The target was a YhbY family RNA-binding protein from Erysipelotrichia. Its binding site was largely helical, with exposed hydrophobic side chains lying beside acidic residues and a lysine.

Target sequence: MLTPQQKKTLKSLASTSKLRYQIGKNDLTPSLILMLDKALVAHELIKIDVMKGCSLPIMEIALDIANDLNAELVHVIGRVIVLYRKNKNNPKIKI

The starting binder was an antibody Fv: VH: EVKLQESGPSLVKPSQTLSLTCSVTGDSITLGPWSWIRQFPGNRLEYMGFVFFFGRTYYNPSLKSRISITRDTSKNQYYLDLNSVTTEDTAVYYCANVYMEYWGQGTTVTVSS VL: DIELTQSPATLSVTPGNSVSISCRASQSVLASDGDHNLFWYQQKSHESPRLLIKYATKRESGIPSRFSGSGSGTDFTLSINSVETEDLAVYFCQQVKGSTMTFGGGTKLEIK

Here is the predicted structure of the unmutated complex.
């Protein structure tokens, strides 16, 4: 569970990070979940751009993938979702 | 650790609905999407479908809309309903996460008169 | 849909020798991130399948190093170097592309 202070720190880190991943018109799929899981293992903090062709509401996507990936939803700005998941074996972000 | 356990009837008559429950307990490091898979006599595995956290599903087209997968988030339970079964639906039924790293023990379902 | 064809259907080996199991996909299983969404499982008698190899080449945690995966595009191989008697099992490949998931027909490994 993230404290408010930790969440603020992660929002700041995410604001300077490049977008890494996209959700397109095919919506949520098992292969997308596999890709995002790998991304969280590698980076712990990722940004996901939901393309305009995607039919799902942004907040529904954000809450769904956060739960399906066992990740913390840090922030949603417009069509960008920010997720965090600590890699206990190889931590990368100190918070 | 995450544990999956299938439950439901072991014998179902033709034309009835097969209903199974997958109960998920333990550490939730790898939650959904949750899948149903079956294994026929002779070892062939068939992926049946999965459900996302908010209930979105995708089904194997071969099941021709006979299948329904649902969940109850308050109970951490996932459900399989397979309508209009025939003897060809006799199999071991497994639940597993989408990564296929956690599998239940399987439950044998026989469809017979 | 993507068909996965495994060969051989049955393989018999003396402990200590090496074996290879083939999985051929009817279409590429390459994902947008550059990995092949191709997975290998071991299923011993009366047990659930056990994940061995992820993404064609990545050994799952706790899997002995004698197991390795290789291949790209549509042709993939599970290799078992210096087979041990505990490796008696049926081996399956599996792919994920979009919302579709399919399994190969299996390869039964017997120990002489």
């Amino acid at each position: 569970m993230l404290t408010p202070q930790q969440k603020k720190t992660l929002k700041s880190l995410a604001s300077t990070s490049k977008l890494r991943y996209q959700i397109g018109k095919n919506d949520l799929t098992p292969s997308l979940i596999l890709m995002l899981d790998k991304a969280l293992v590698a980076h712990e903090l990722i940004k996901i751009d939901v393309m305009k062709g995607c039919s799902l509401p942004i907040m529904e996507i954000a809450l769904d993938i956060a739960n399906d990936l066992n990740a913390e939803l840090v922030h949603v700005i417009g069509r960008v979702i920010v997720l965090y998941r600590k890699n206990k074996n190889n931590p990368k972000i100190k918070i | 650790e995450v544990k999956l356990q299938e439950s439901g009837p072991s014998l179902v008559k033709p034309s009835q609905t097969l209903s199974l429950t997958c109960s998920v307990t333990g550490d939730s490091i790898t939650l959904g999407p949750w899948s149903w898979i079956r294994q026929f006599p002779g070892n062939r595995l068939e992926y049946m479908g999965f459900v996302f956290f908010f209930g979105r599903t995708y089904y194997n087209p071969s099941l021709k809309s006979r299948i329904s997968i649902t969940r109850d988030t308050s109970k951490n339970q996932y459900y399989l309903d397979l309508n209009s079964v025939t003897t060809e639906d006799t199999a071991v039924y497994y639940c597993a996460n989408v990564y296929m790293e956690y599998w239940g023990q399987g439950t044998t379902v026989t469809v017979s008169s | 849909d993507i068909e996965l064809t495994q060969s051989p259907a049955t393989l018999s080996v003396t402990p200590g020798n090496s074996v290879s199991i083939s999985c051929r996909a009817s279409q590429s299983v390459l994902a947008s991130d550059g990995d092949h969404n191709l997975f290998w499982y071991q299923q011993k008698s009366h047990e659930s399948p056990r994940l061995l190899i992820k993404y064609a080449t990545k050994r799952e945690s706790g899997i002995p190093s004698r197991f390795s995966g290789s291949g790209s595009g549509t042709d993939f191989t599970l290799s078992i170097n210096s087979v041990e008697t505990e490796d008696l099992a049926v081996y399956f490949c599996q792919q994920v592309k979009g919302s579709t998931m399919t399994f190969g027909g299996g390869t039964k490994l017997e120990i002489k």

Numbering is sequential along each chain. Binder residues are marked heavy or light, and unmarked residues belong to the target. All structures were computed models, and all binding outcomes were predictions drawn from them, not measurements.

In the starting design, the first baseline, heavy F52 lay against L28, I33, D64 and D68, while heavy F53 and heavy F54 made backbone hydrogen bonds to D68 and D64, respectively. Heavy Y99 and light F39, Y55 and V96 surrounded L34. Light D33 and light D35 formed salt bridges with K38.

The first candidate, heavy F53→Y + heavy F54→N, compromised predicted affinity. The pose shifted, and the tyrosine hydrogen-bonded to D37 and the asparagine to D68. These bonds apparently did not repay the loss of both backbone hydrogen bonds and of hydrophobic contact with L63, L28 and L56.

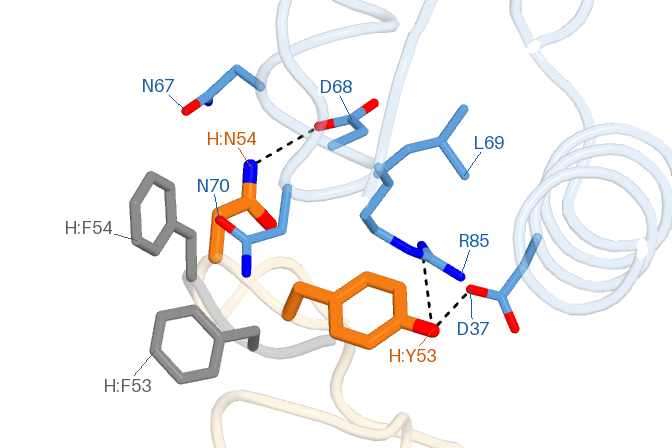
Heavy F53→Y + heavy F54→N are shown in the new pose, old side chains gray and new ones orange, with target D37, N67, D68, L69, N70 and R85 in blue. Throughout, dashed lines are the polar contacts of just the one model drawn; the text counts only contacts that most of the models share.

Introduced into the binder, heavy P33→I + heavy F52→M gave a predicted affinity that was essentially conserved. In a shifted pose, the isoleucine met D37, and the methionine kept only D68 of the ring's partners. New contacts from heavy F53 to L69 and N70 may have compensated.

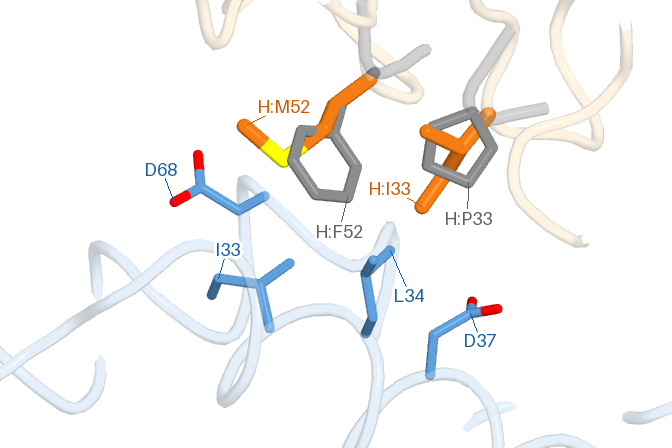
Heavy P33→I + heavy F52→M are shown with target I33, L34, D37 and D68.

For heavy F52→I + light V96→T, modelled binding worsened. The isoleucine retained L28 and D68 but no longer reached I33 or D64. The threonine exchanged contact with P30 for a backbone hydrogen bond to S31, and light F39 left L34. Poorer coverage of the hydrophobic patch was a plausible cause.

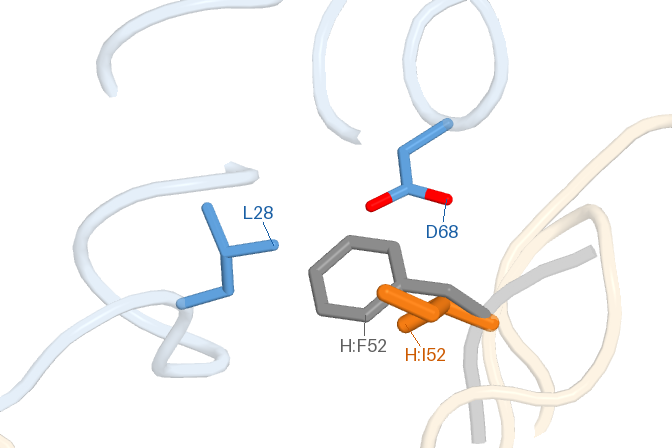
Heavy F52→I is shown with target L28 and D68.

The heavy G32→E + heavy F50→K edits severely compromised predicted affinity. The lysine gave up the ring's contact with P30 for a salt bridge to D68, which lost its hydrogen bond to the heavy F53 backbone. The glutamate only grazed N67 and N70. Charge pairing seemed a poor substitute for the original fit.

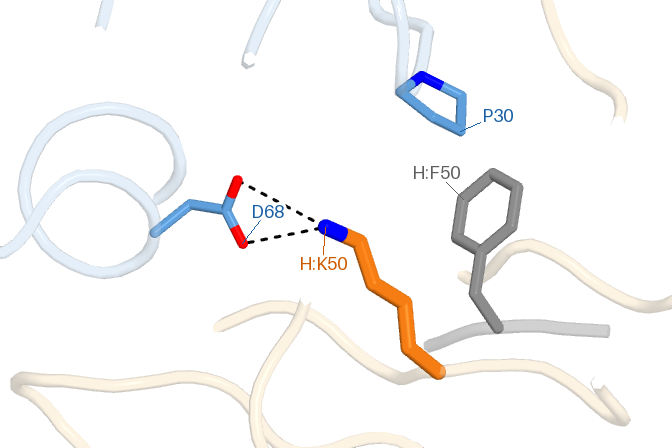
Heavy F50→K is shown with target P30 and D68.

With light D33→G + light G98→R, computed affinity fell sharply. No reliable pose emerged, so the new contacts were unknown. Glycine removed a carboxylate that had paired with K38, and arginine may have crowded the space near S31.

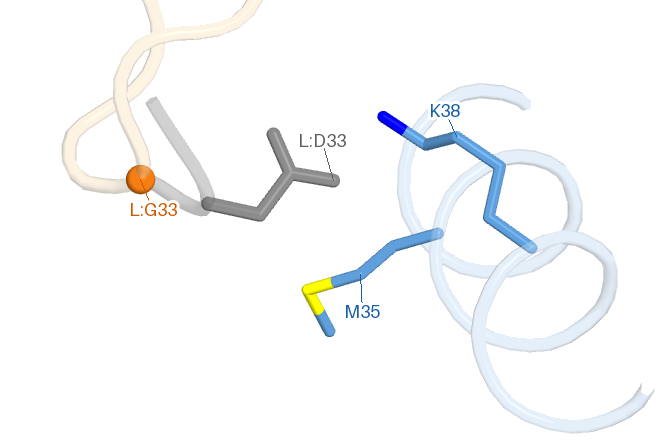
Light D33→G is laid onto the baseline pose beside target M35 and K38.

The next candidate was heavy G32→E + heavy F53→P, and predicted binding worsened. The pose moved, and neither new residue held a steady contact. Proline lacks an amide hydrogen, which could explain the loss of the backbone bond to D68; contact with N67 also vanished from that position.

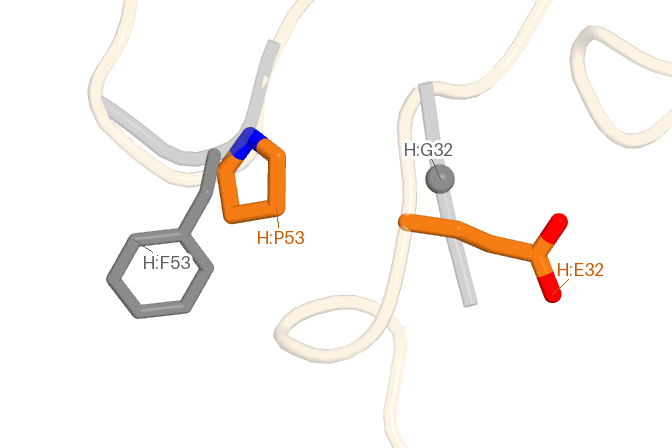
Heavy G32→E + heavy F53→P are shown with the old binder laid onto the new pose.

The light Y55→G + light G98→L edits greatly reduced expected affinity. The complex could not be modelled with confidence. Glycine deleted a ring that had covered L34 and K38, while leucine added bulk near S31, and either might have been responsible.

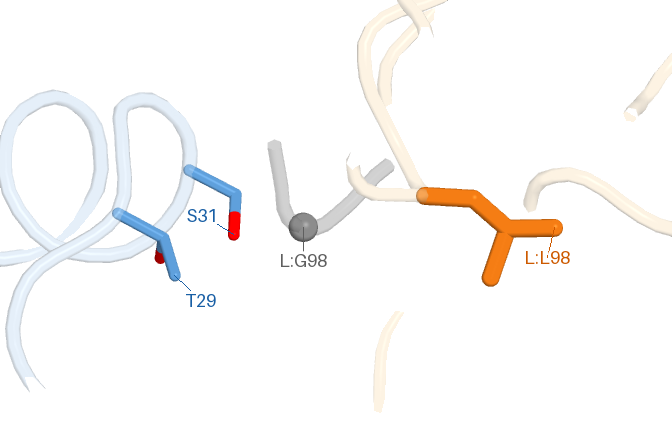
Light G98→L is laid onto the baseline pose beside target T29 and S31.

Introducing heavy F52→I + heavy F54→N lowered predicted affinity. The isoleucine touched only D68, and the asparagine bonded to the N67 backbone in place of the earlier contacts with L63 and D64. In the altered pose heavy R56 gained a salt bridge to D68, apparently too little to offset the lost packing.

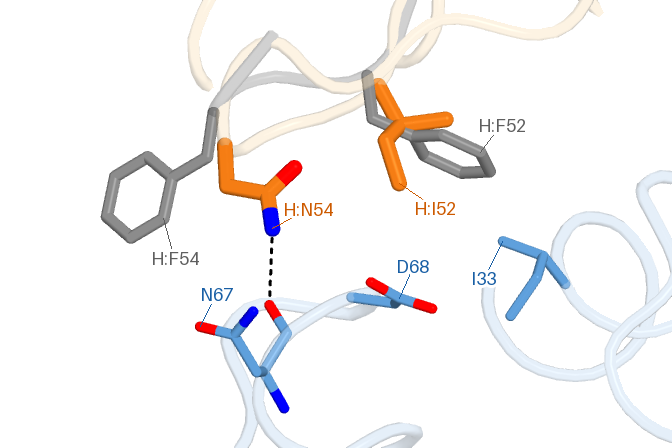
Heavy F52→I + heavy F54→N are shown with target I33, N67 and D68.

For heavy F54→S + light S99→N, modelled binding improved. The serine relinquished L63 but kept the backbone hydrogen bond to D64 and added another through its hydroxyl, a compact donor well suited to a carboxylate. The asparagine settled against T29, which light S99 had only brushed. Either could have supplied the gain, and both entered the baseline.

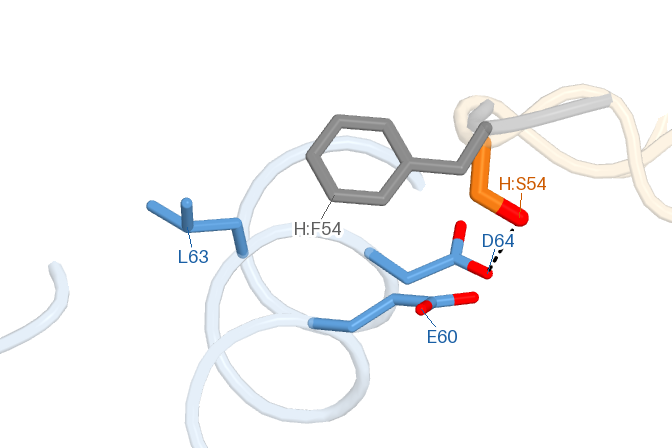
Heavy F54→S is shown with target E60, L63 and D64.

The heavy G32→W + heavy F50→M edits left predicted affinity about the same. The tryptophan lay against L69 and N70, and its backbone hydrogen bond moved from D68 to N67. Methionine preserved the nonpolar contact with P30 that lysine had lost. The added surface brought no clear benefit, and the baseline stood.

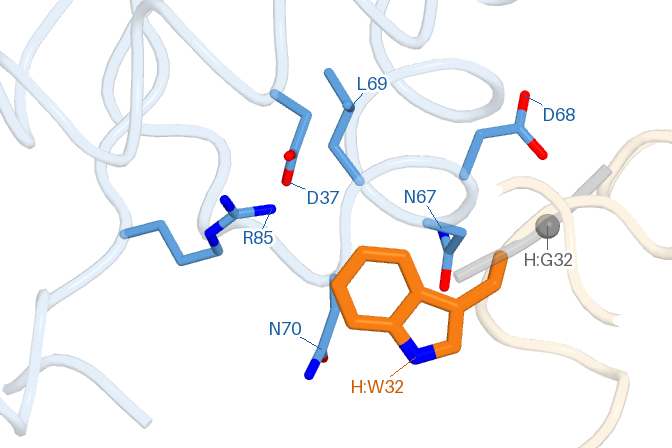
Heavy G32→W is shown with target D37, N67, D68, L69, N70 and R85.

Placed in the baseline, heavy F52→N + light Y55→Q gave a much weaker computed affinity. The asparagine hydrogen-bonded to D64 and D68 but abandoned L28, T29 and I33. The glutamine still touched K38, although light D35 no longer packed against that lysine. Amides seemed unable to replace the two broad aromatic surfaces.

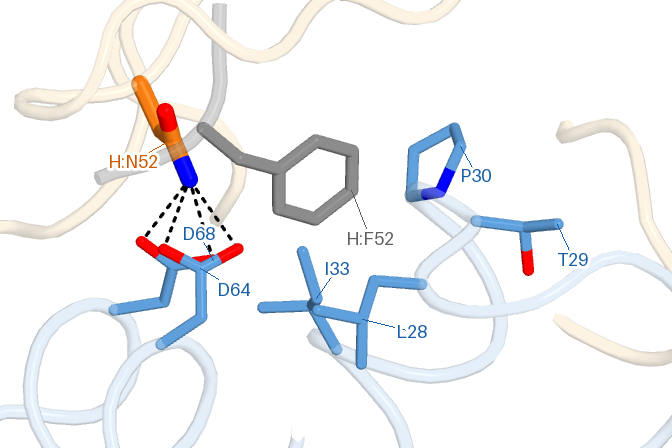
Heavy F52→N is shown with target L28, T29, P30, I33, D64 and D68.

In the candidate carrying light D33→L + light F39→W, predicted binding worsened greatly. The leucine touched Y21 and M35 but could not maintain the salt bridge to K38. Despite its size, the tryptophan scarcely reached L34, and light V96 lost P30 and S31. Both charge and shape complementarity probably suffered.

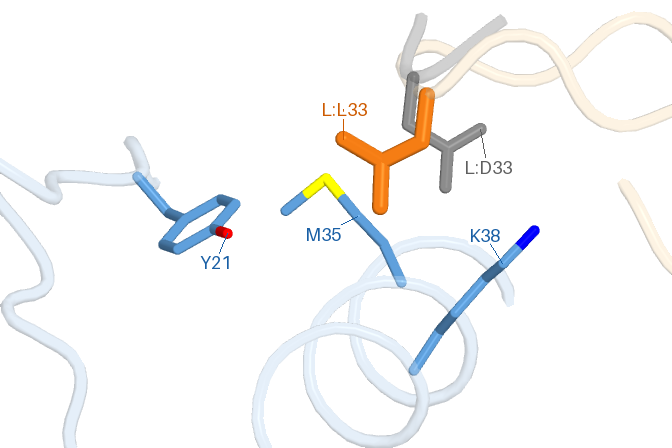
Light D33→L is shown with target Y21, M35 and K38.

The heavy F53→Y + heavy V98→F edits boosted predicted affinity. Where valine had touched only P30, phenylalanine spanned P30, I33 and L34. The tyrosine kept N67 and the backbone bond to D68, though not the one to D64. Nearby, heavy F50 gained I33 and heavy Y58 gained P30. Fuller burial of the hydrophobic patch was the likeliest explanation, although neither edit was tested alone. Both were carried into the baseline.

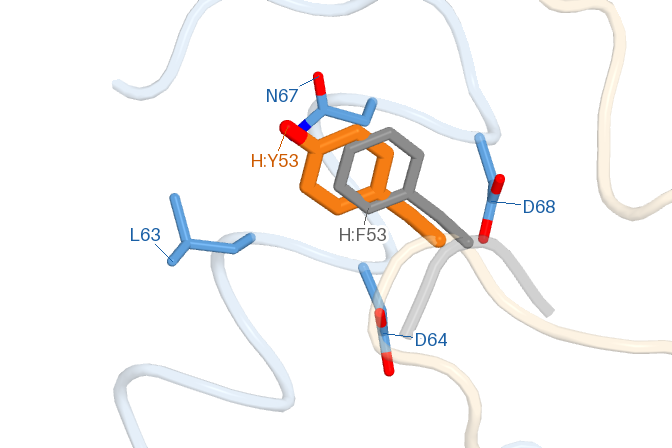
Heavy F53→Y is shown with target L63, D64, N67 and D68.

With heavy F52→L + heavy Y58→W, expected affinity was roughly conserved, and the baseline was retained. The leucine kept L28 and met D68 instead of I33 and D64, while the tryptophan stayed on P30. Like methionine, leucine is hydrophobic and unbranched at the β-carbon, which may have let it fit better than isoleucine.

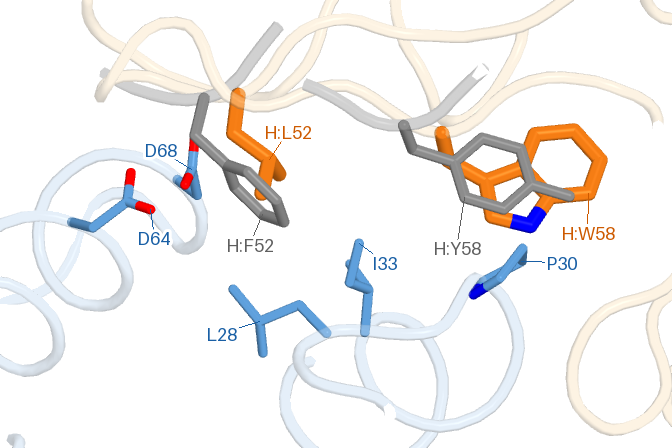
Heavy F52→L + heavy Y58→W are shown with target L28, P30, I33, D64 and D68.

For heavy G32→L + heavy F52→I, modelled binding worsened. The leucine reached L69, but the isoleucine lost L28 and I33 and rested against D64 and D68, unfavorable partners for a hydrocarbon. Heavy Y58 also left P30 for a hydrogen bond to D27, again suggesting poorer hydrophobic burial.

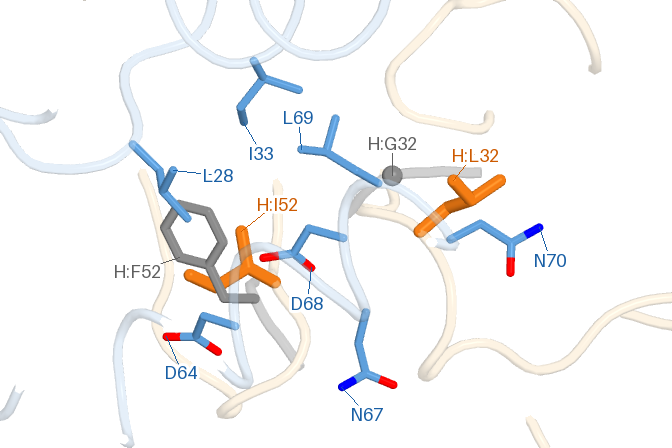
Heavy G32→L + heavy F52→I are shown with target residues including L28, I33, D64, D68 and L69.

The heavy F98→K + light F39→V edits severely compromised computed affinity. The lysine kept I33 and bonded to the D68 backbone but released P30 and L34. The valine made no lasting contact. L34 thus lost two aromatic partners while a charge entered the nonpolar patch, probably at a cost in desolvation.

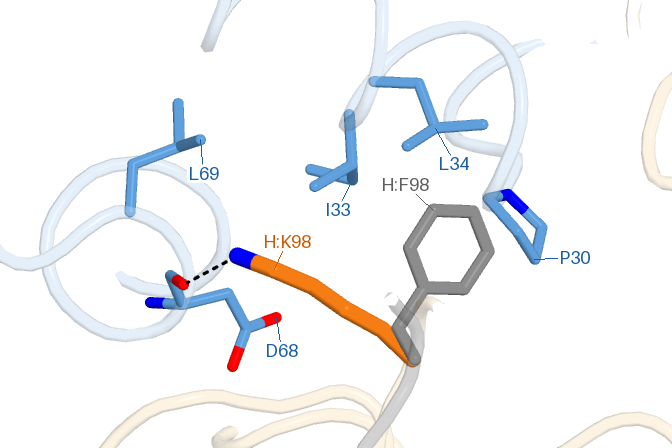
Heavy F98→K is shown with target P30, I33, L34, D68 and L69.

Introduced together, light F39→L + light Y55→V gave a far lower predicted affinity. The leucine lost hold of L34, although the valine still touched K38. New heavy-chain contacts with I33, L63 and D64 did not compensate, suggesting that these light positions needed a ring's reach and shape as well as hydrophobicity.

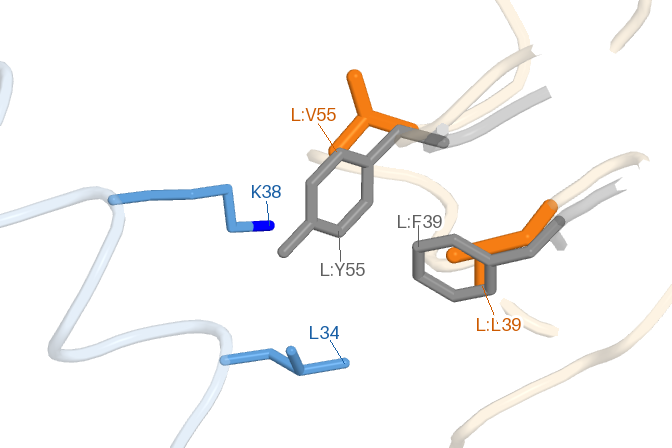
Light F39→L + light Y55→V are shown with target L34 and K38.

In the candidate with heavy L31→M + light Y55→I, predicted binding worsened sharply. The methionine found a new contact with N70, but the isoleucine only skimmed K38, and heavy R56 stopped packing against E60. Light N37 gained contacts with L34 and K38, apparently too little to replace a ring lying against the lysine.

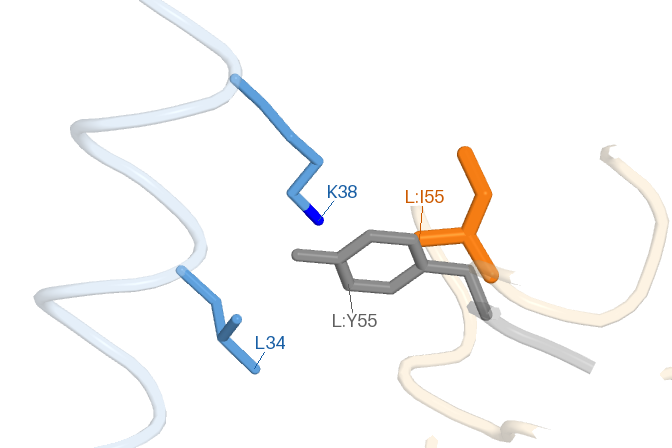
Light Y55→I is shown with target L34 and K38.

The best design overall carried heavy F53→Y + heavy F54→S + heavy V98→F + light S99→N. It was predicted to bind better than the start, and its interface was modelled with confidence.

Final sequence: VH: EVKLQESGPSLVKPSQTLSLTCSVTGDSITLGPWSWIRQFPGNRLEYMGFVFYSGRTYYNPSLKSRISITRDTSKNQYYLDLNSVTTEDTAVYYCANFYMEYWGQGTTVTVSS VL: DIELTQSPATLSVTPGNSVSISCRASQSVLASDGDHNLFWYQQKSHESPRLLIKYATKRESGIPSRFSGSGSGTDFTLSINSVETEDLAVYFCQQVKGNTMTFGGGTKLEIK

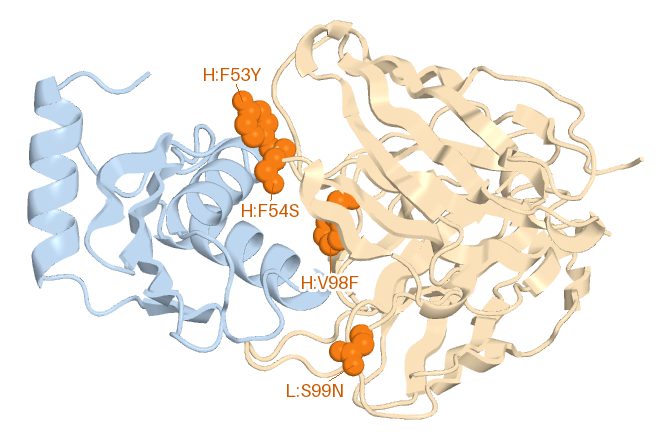
The final complex is shown with the target pale blue, the binder pale orange and side chains that differ from the start as orange spheres.

Because edits came in pairs, preferences at single positions remained inferences. The predictions favored aromatic cover over L28, P30, I33 and L34, supplied by heavy F50, F52, Y58, F98 and Y99 together with light F39. At heavy 52, methionine and leucine appeared tolerable, whereas every candidate with isoleucine or asparagine fared worse. Along the acidic helix, the models favored well-placed donors: the heavy Y53 backbone at D68, a small hydroxyl side chain at heavy 54 for D64, and heavy R56 pairing with E60, D64 and nearby D27. Around K38, they favored carboxylates at light 33 and light 35 and tyrosine at light 55.

The predictions disfavored lysine at heavy 50 or 98, glutamate at heavy 32, proline at heavy 53, asparagine at heavy 54, bulk at light 98, and every replacement tried for light D33, F39 or Y55. New polar bonds were favored only when the cover over the hydrophobic patch stayed intact.